# Shaping a minibinder for a bacterial Fic family protein

This site on a bacterial Fic family protein poses a mixed chemical problem. A β-strand offers backbone hydrogen bonds, while the surface around it mingles hydrophobic side chains with acidic and basic ones. An 86-residue minibinder has to cover the greasy patches without leaving buried polar groups unpaired.

Target sequence: MPRFVDDGRFFKVVLWNMNFDTPQDTPQVEIVLEALGESEMSLVELMGKIGLTDRKNFRDLYLKPSLSSGLIEMTIPDKPTSRNQRYRAAR

Starting binder: SYNYVVYEWDKEEFKLYIMPAKKENLERPDSAIEVAGDLARRILRRAIIRALREYEFYKKEEPEESEKKIKGLRRFAKKEGIPVPQ

The predicted pose of the binder on its target:
Amino acid sequence: MPRFVDDGRFFKVVLWNMNFDTPQDTPQVEIVLEALGESEMSLVELMGKIGLTDRKNFRDLYLKPSLSSGLIEMTIPDKPTSRNQRYRAAR
Amino acid sequence: SYNYVVYEWDKEEFKLYIMPAKKENLERPDSAIEVAGDLARRILRRAIIRALREYEFYKKEEPEESEKKIKGLRRFAKKEGIPVPQ
């Protein structure tokens, strides 16, 4: 059963860890999915939405896990390094 | 490994901390992931909606406690300006 607490400054919600059907259920993947929503974004747009500036960190901790989980997809899968590449939630 | 997730909204800094957790009764670890702004509020909203949905599931077995939790959480969401569906 979920729990919640409001202590004046902080409001907390505690949930069972079932947010995503990925073997590596991480906050980073959740953040990518929420930032995308129903949109598609370039790498730069997605990093800007999340508030990150380090491409390597974003690719390693956010993008790669999200892609490998199958929860997001490339719009140009045949050209992974395309300068026109964008990302979206998988359908 | 981690059976729980905690979403902690800081009302003064307008930041959300997300932390995987091994136990239900937790204090924030140093490794919490920080999110700010509109994105943070959207994630918190989704966490609240999920909690409400789970309480509705428990109504069949624990009707009085579940209803109390639903009313309390809706009151908190309204106070925080976080819209949730009926």
């Amino acid at each position: 059963m979920p729990r919640f607490v409001d202590d004046g400054r902080f409001f907390k919600v505690v949930l069972w860890n079932m947010n995503f059907d990925t073997p590596q259920d991480t906050p980073q993947v959740e953040i990518v999915l929420e930032a995308l929503g129903e949109s598609e974004m370039s790498l730069v747009e997605l990093m800007g939405k999340i508030g990150l500036t380090d491409r390597k960190n974003f690719r390693d901790l956010y993008l790669k896990p999200s892609l490998s989980s199958g929860l997001i997809e490339m719009t140009i899968p045949d050209k992974p390094t395309s300068r026109n590449q964008r990302y979206r939630a998988a359908r | 490994s981690y059976n729980y997730v905690v979403y902690e909204w800081d009302k003064e800094e307008f930041k959300l901390y997300i932390m995987p957790a091994k136990k239900e009764n937790l204090e924030r670890p140093d490794s919490a992931i920080e999110v700010a702004g509109d994105l943070a509020r959207r994630i918190l909203r989704r966490a609240i909606i999920r909690a409400l949905r789970e309480y509705e599931f428990y109504k069949k077995e624990e009707p009085e406690e579940s209803e109390k939790k639903i009313k309390g959480l809706r009151r908190f969401a309204k106070k925080e300006g976080i819209p949730v569906p009926q």

All structures and outcomes described here are computed, and none comes from an experiment. Each mutant is compared with the parent, the best design so far, and its substitutions carry forward only if it ranks higher.

## 1. G72Y

Binder Gly72, in helix 2, only grazes target Phe4. With tyrosine here, predicted binding is essentially unchanged. The ring lies against target Phe4 and Asp6 and hydrogen-bonds to the latter, but packing lost elsewhere may cancel the gain.

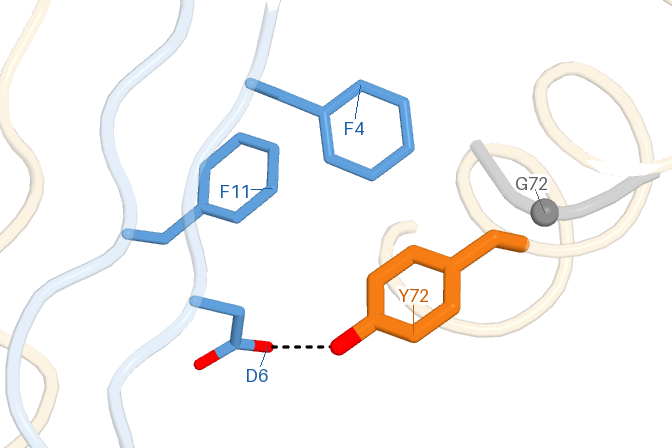
G72Y near target Phe4, Asp6 and Phe11, with the old residue gray, the new one orange and the target blue. Throughout, dashed lines are the polar contacts of just the one model drawn; the text follows the consensus of the predictions, so the two can differ.

## 2. A51M

Methionine replaces binder Ala51, a helix 1 residue resting on target Pro2. The mutant ranks about level with the parent. Met51 reaches target Pro2, Arg3, Phe4, Val13 and Leu15, so broader contact alone need not improve a design.

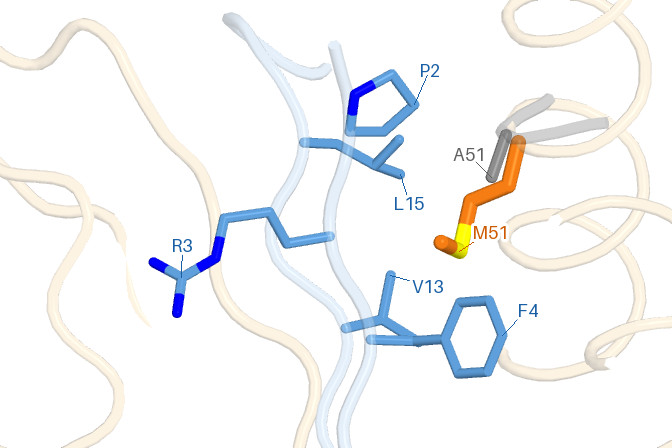
A51M among target Pro2, Arg3, Phe4, Val13 and Leu15.

## 3. K11W

The binder's loop residue Lys11 forms a salt bridge with target Asp6 and hydrogen-bonds to the backbone of Gly8 and Arg9. Predicted affinity holds roughly steady with tryptophan. Trp11 retains only the packing and backbone bond with Arg9, suggesting that the salt bridge is dispensable.

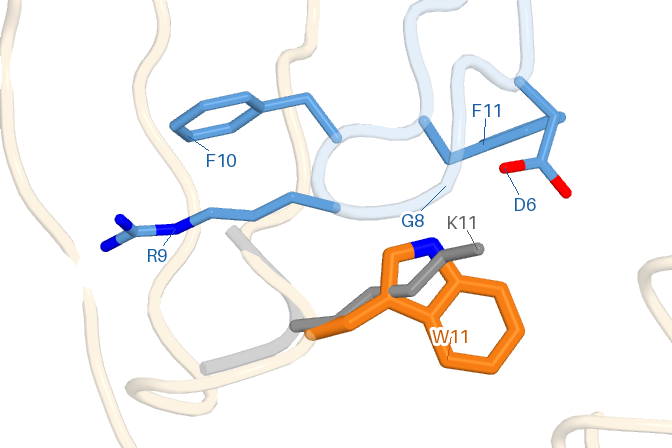
K11W beside target Asp6, Gly8 and Arg9.

## 4. Y58R

In binder helix 1, Tyr58 covers target Met1 and Pro2. Arginine makes predicted affinity fall sharply, and no reliable bound arrangement emerges. A flexible, charged chain is probably a poor substitute for a ring against these nonpolar side chains.

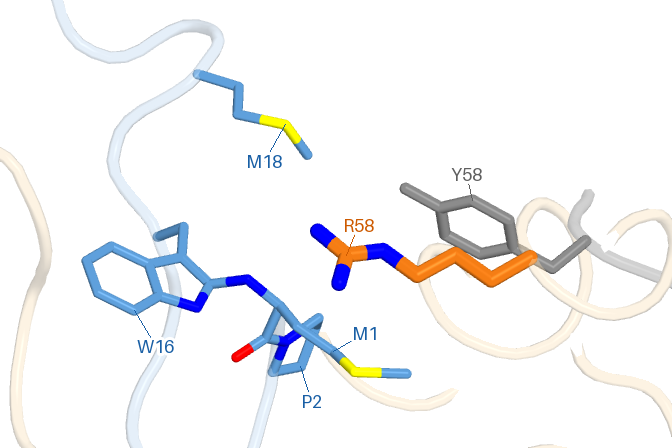
Y58R with target Met1, Pro2, Trp16 and Met18.

## 5. A51G

This substitution removes the methyl group of binder Ala51, which touches target Pro2. The ranking hardly moves. Gly51 just brushes target Pro2 and Leu15. Since methionine is also tolerated, size seems to matter little here.

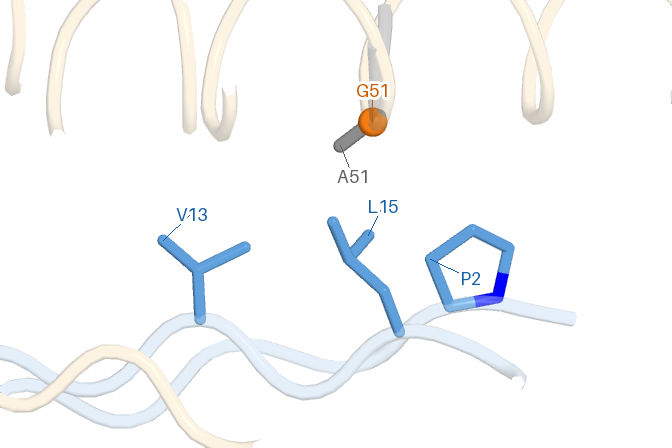
A51G near target Pro2, Val13 and Leu15.

## 6. L44F

Binder Leu44, in helix 1, sits against target Phe11. Phenylalanine leaves predicted binding about the same. Its ring meets target Val13 instead, apparently trading one hydrophobic contact for a comparable one.

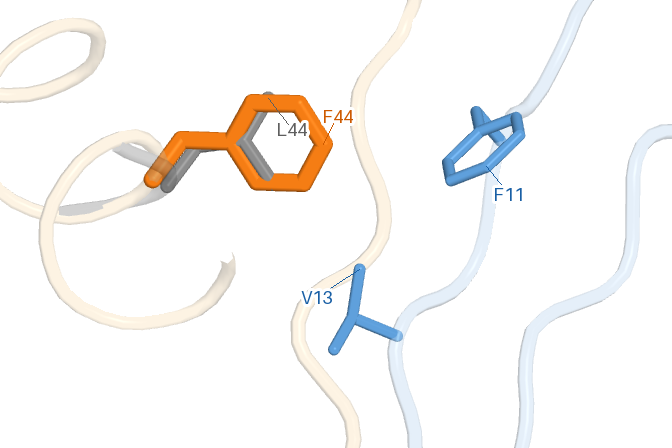
L44F with target Phe11 and Val13.

## 7. R50H

From helix 1, binder Arg50 leans on target Leu15 and hydrogen-bonds to the Trp16 backbone. The histidine mutant ranks alongside the parent. His50 keeps the Leu15 contact without the hydrogen bond, which therefore seems to contribute little.

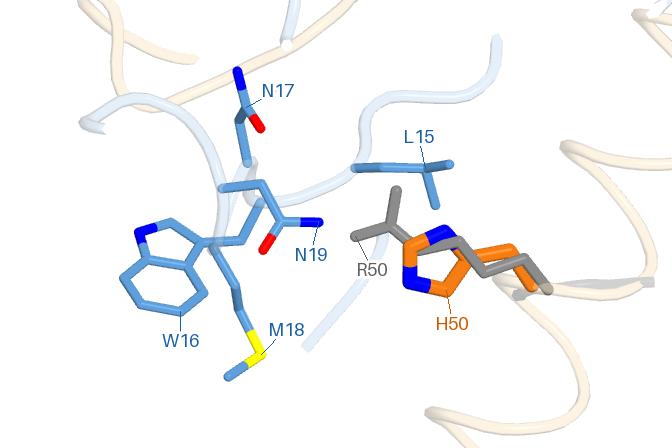
R50H beside target Leu15, Trp16 and Asn17.

## 8. R42Y

Arg42, in binder helix 1, engages target Glu34 through packing, a salt bridge and a hydrogen bond to its backbone. With tyrosine, predicted binding is greatly reduced, and the binder cannot be placed with confidence. The likely cause is that a neutral ring cannot replace the charge pairing.

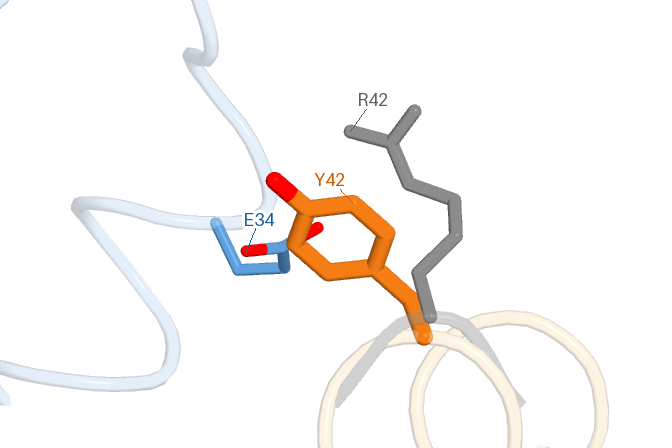
R42Y overlaid on the parent's pose, beside target Glu34.

## 9. K11D

Aspartate reverses the charge of binder Lys11, which contacts target Asp6, Gly8 and Arg9. This mutant ranks far lower and yields no trustworthy complex. Because tryptophan is tolerated, losing the positive charge is an insufficient explanation; repulsion from Asp6 is more plausible.

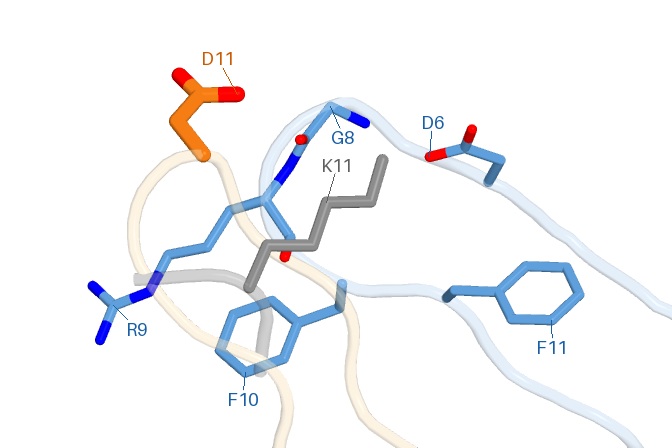
K11D overlaid on the parent's pose, near target Asp6, Gly8 and Arg9.

## 10. I43K

Binder Ile43, in helix 1, nestles against target Ile31 and Glu34. Predicted affinity falls steeply with lysine, leaving the bound geometry uncertain. Despite the nearby acid, burying a charge against Ile31 probably costs too much.

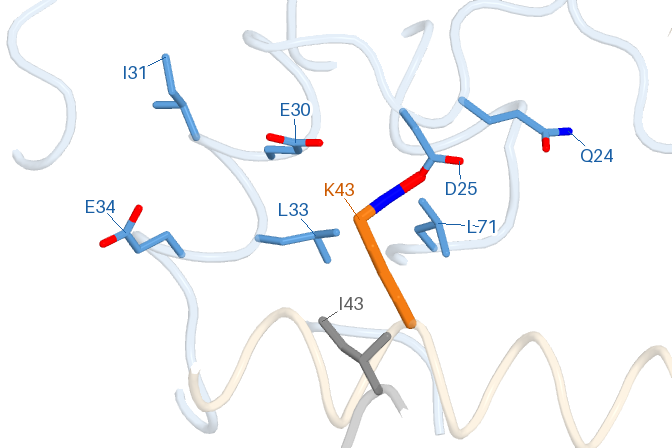
I43K with target Glu30, Ile31 and Glu34.

## 11. Y7W/E8D/E12S

In binder strand 1, Tyr7 pairs with the backbone of target Val13 and contacts Leu15 and Glu30, while Glu8 meets target Phe10 and Lys12. Binder Glu12, in the following loop, forms a salt bridge with target Arg9. Together, the substitutions rank far lower, with no dependable pose. A bulkier ring or disrupted charge pairs could be responsible, but their effects cannot be separated.

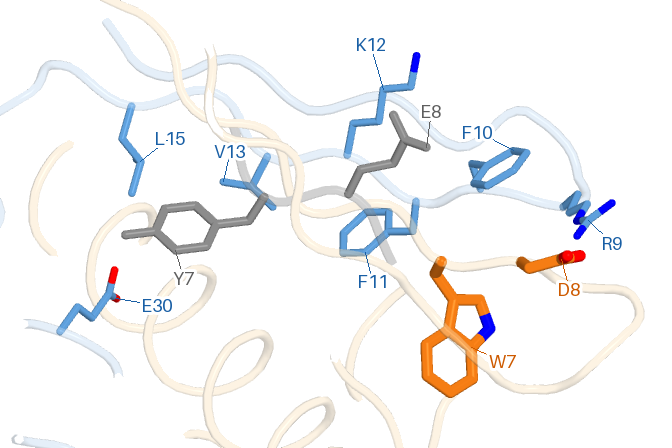
Y7W/E8D overlaid on the parent's pose, near target Phe10, Lys12, Leu15 and Glu30.

## 12. M19Y

Binder Met19, in strand 2, makes no consistent contact with the target. Tyrosine improves predicted binding, and this mutant becomes the parent. Tyr19 only skims target Lys12. Elsewhere, binder Val6 gains packing with Lys12 and binder Lys23 a backbone hydrogen bond to target Arg3, while binder Pro20 leaves target Pro27. These small shifts do not clearly explain the gain.

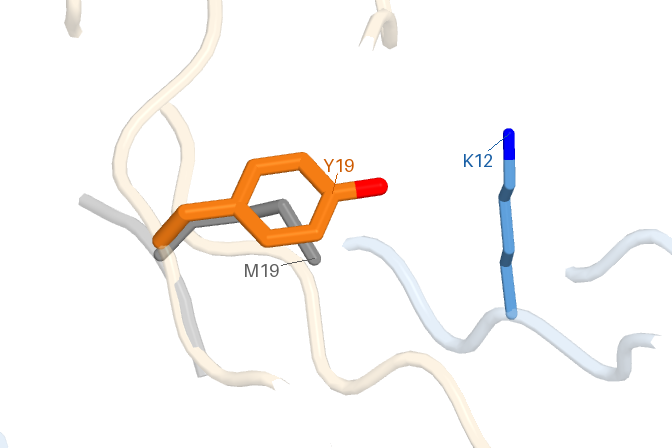
M19Y next to target Lys12.

## 13. V5R

Val5, in binder strand 1, touches target Leu15 and pairs with its backbone. Predicted affinity rises with arginine, so V5R is carried forward. Arg5 preserves the backbone bond, extends along target Phe20, Thr26 and Pro27, and forms salt bridges with Asp25 and Glu30. It also hydrogen-bonds to the Asp25 backbone. Its length and charge appear well matched to this acidic patch.

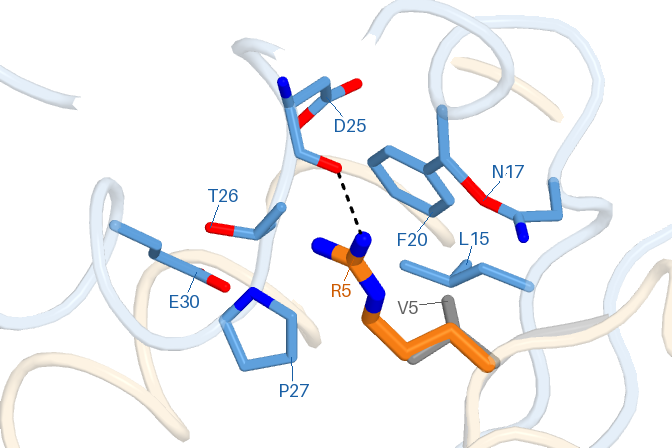
V5R among target Leu15, Phe20, Asp25, Pro27 and Glu30.

## 14. I18E

From strand 2, binder Ile18 presses on target Pro27 and Ile31. The glutamate mutant ranks much lower. Glu18 exchanges that packing for a hydrogen bond to target Gln28, and binder Arg5 loses contacts, including its salt bridge to target Glu30. A charge on this nonpolar patch seems to disturb the neighboring interface too.

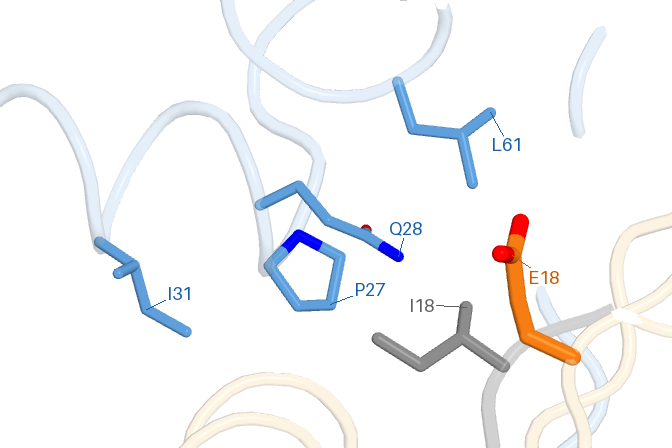
I18E near target Pro27, Gln28 and Ile31.

## 15. V6I/E27D/R53K

Binder Val6, in strand 1, lies against target Lys12 and Val14. Neither Glu27, in a binder loop, nor Arg53, in helix 1, has a steady target partner. The combination ranks higher and becomes the parent. Ile6 keeps the same neighbors, and Asp27 and Lys53 gain none. Binder Tyr7 adds packing with target Val13, while binder Lys23 and Leu26 lose contacts. The cause is unclear, and no single substitution can be credited.

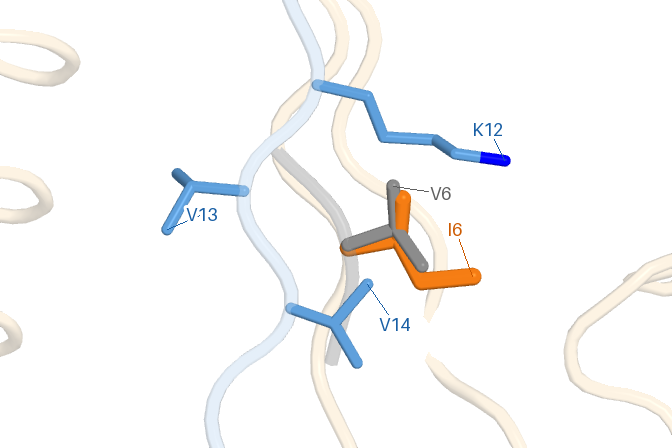
V6I beside target Lys12, Val13 and Val14.

## 16. R5L

Leucine replaces binder Arg5, the partner of target Asp25 and Glu30. Predicted binding is reduced. Leu5 retains only the backbone bond to target Leu15. With valine also ranking below arginine, this position appears to reward reach and positive charge.

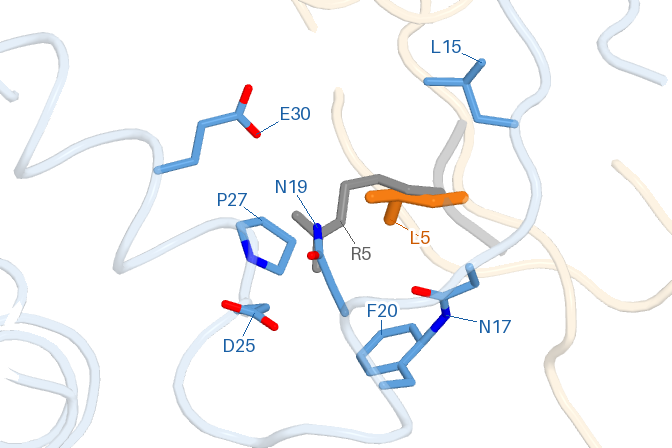
R5L with target Leu15, Phe20, Asp25 and Glu30.

## 17. N3L

The binder's loop residue Asn3 rests on target Trp16 and hydrogen-bonds to the backbone of Asn17 and Met18. With leucine, predicted affinity falls. Only the backbone pairing with Asn17 survives. Leucine is similar in size, so the missing polar amide probably matters.

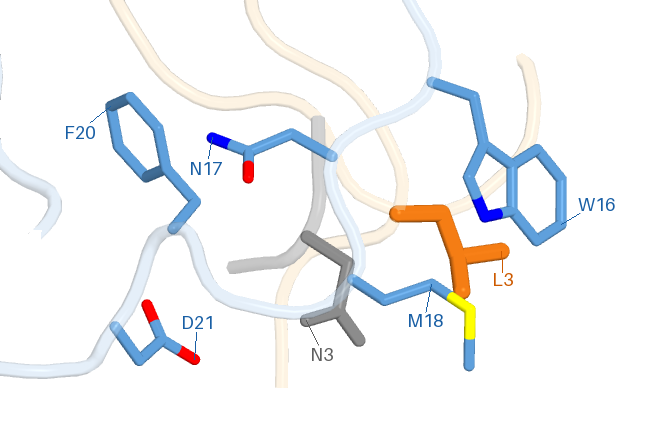
N3L near target Trp16, Asn17 and Met18.

## 18. Y7Q

Binder Tyr7 lies across target Val13, Leu15 and Glu30, hydrogen-bonding to the glutamate. The glutamine mutant ranks lower. Gln7 keeps just the backbone bond to Val13, and binder Arg5 loses its salt bridge with target Asp25. The ring may both fill space and support its neighbors.

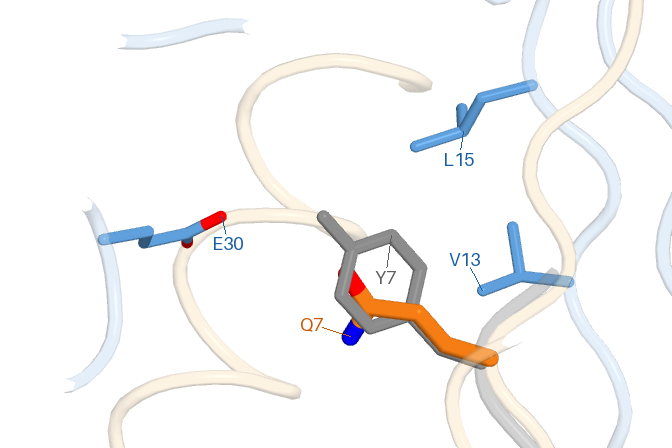
Y7Q with target Val13, Leu15 and Glu30.

## The resulting design

The best design is mutant 15, which carries V5R/V6I/M19Y/E27D/R53K. It ranks far higher than the starting binder, and its interface is predicted with confidence.

Final binder: SYNYRIYEWDKEEFKLYIYPAKKENLDRPDSAIEVAGDLARRILRRAIIRALKEYEFYKKEEPEESEKKIKGLRRFAKKEGIPVPQ

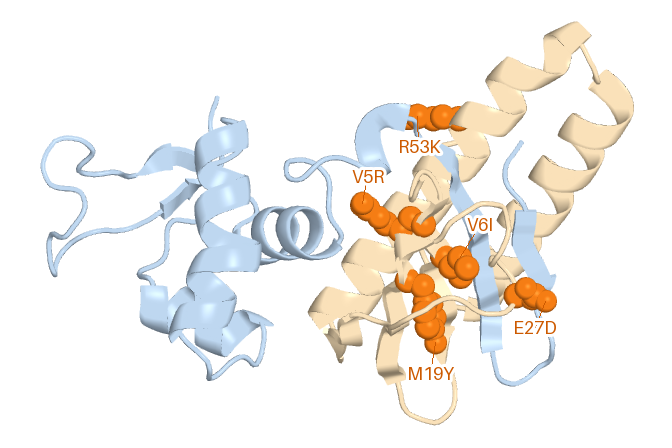
The final complex, with the target pale blue, the binder pale orange and side chains that differ from the start as orange spheres.

## What this target wants

The predictions favor a binder strand that pairs with the backbone of target Phe11, Val13 and Leu15. Along this stretch, the binder does best with a small amide at position 3, a long cation at 5 reaching target Asp25 and Glu30, and tyrosine at 7.

On the target's helical surface, they favor hydrophobic binder residues at 18 and 43 against target Ile31, with arginine at 42 facing target Glu34. An aromatic ring at binder position 58 appears to suit target Met1 and Pro2. M19Y and the V6I/E27D/R53K group are also preferred, for reasons the contacts leave open.

Binder positions 44, 50, 51 and 72 tolerate the substitutions tried without predicted gain. The changes to avoid are placing charges at 18, 43 or 58, putting an acid at 11 beside target Asp6, and stripping the polar contacts from 3, 5 or 42.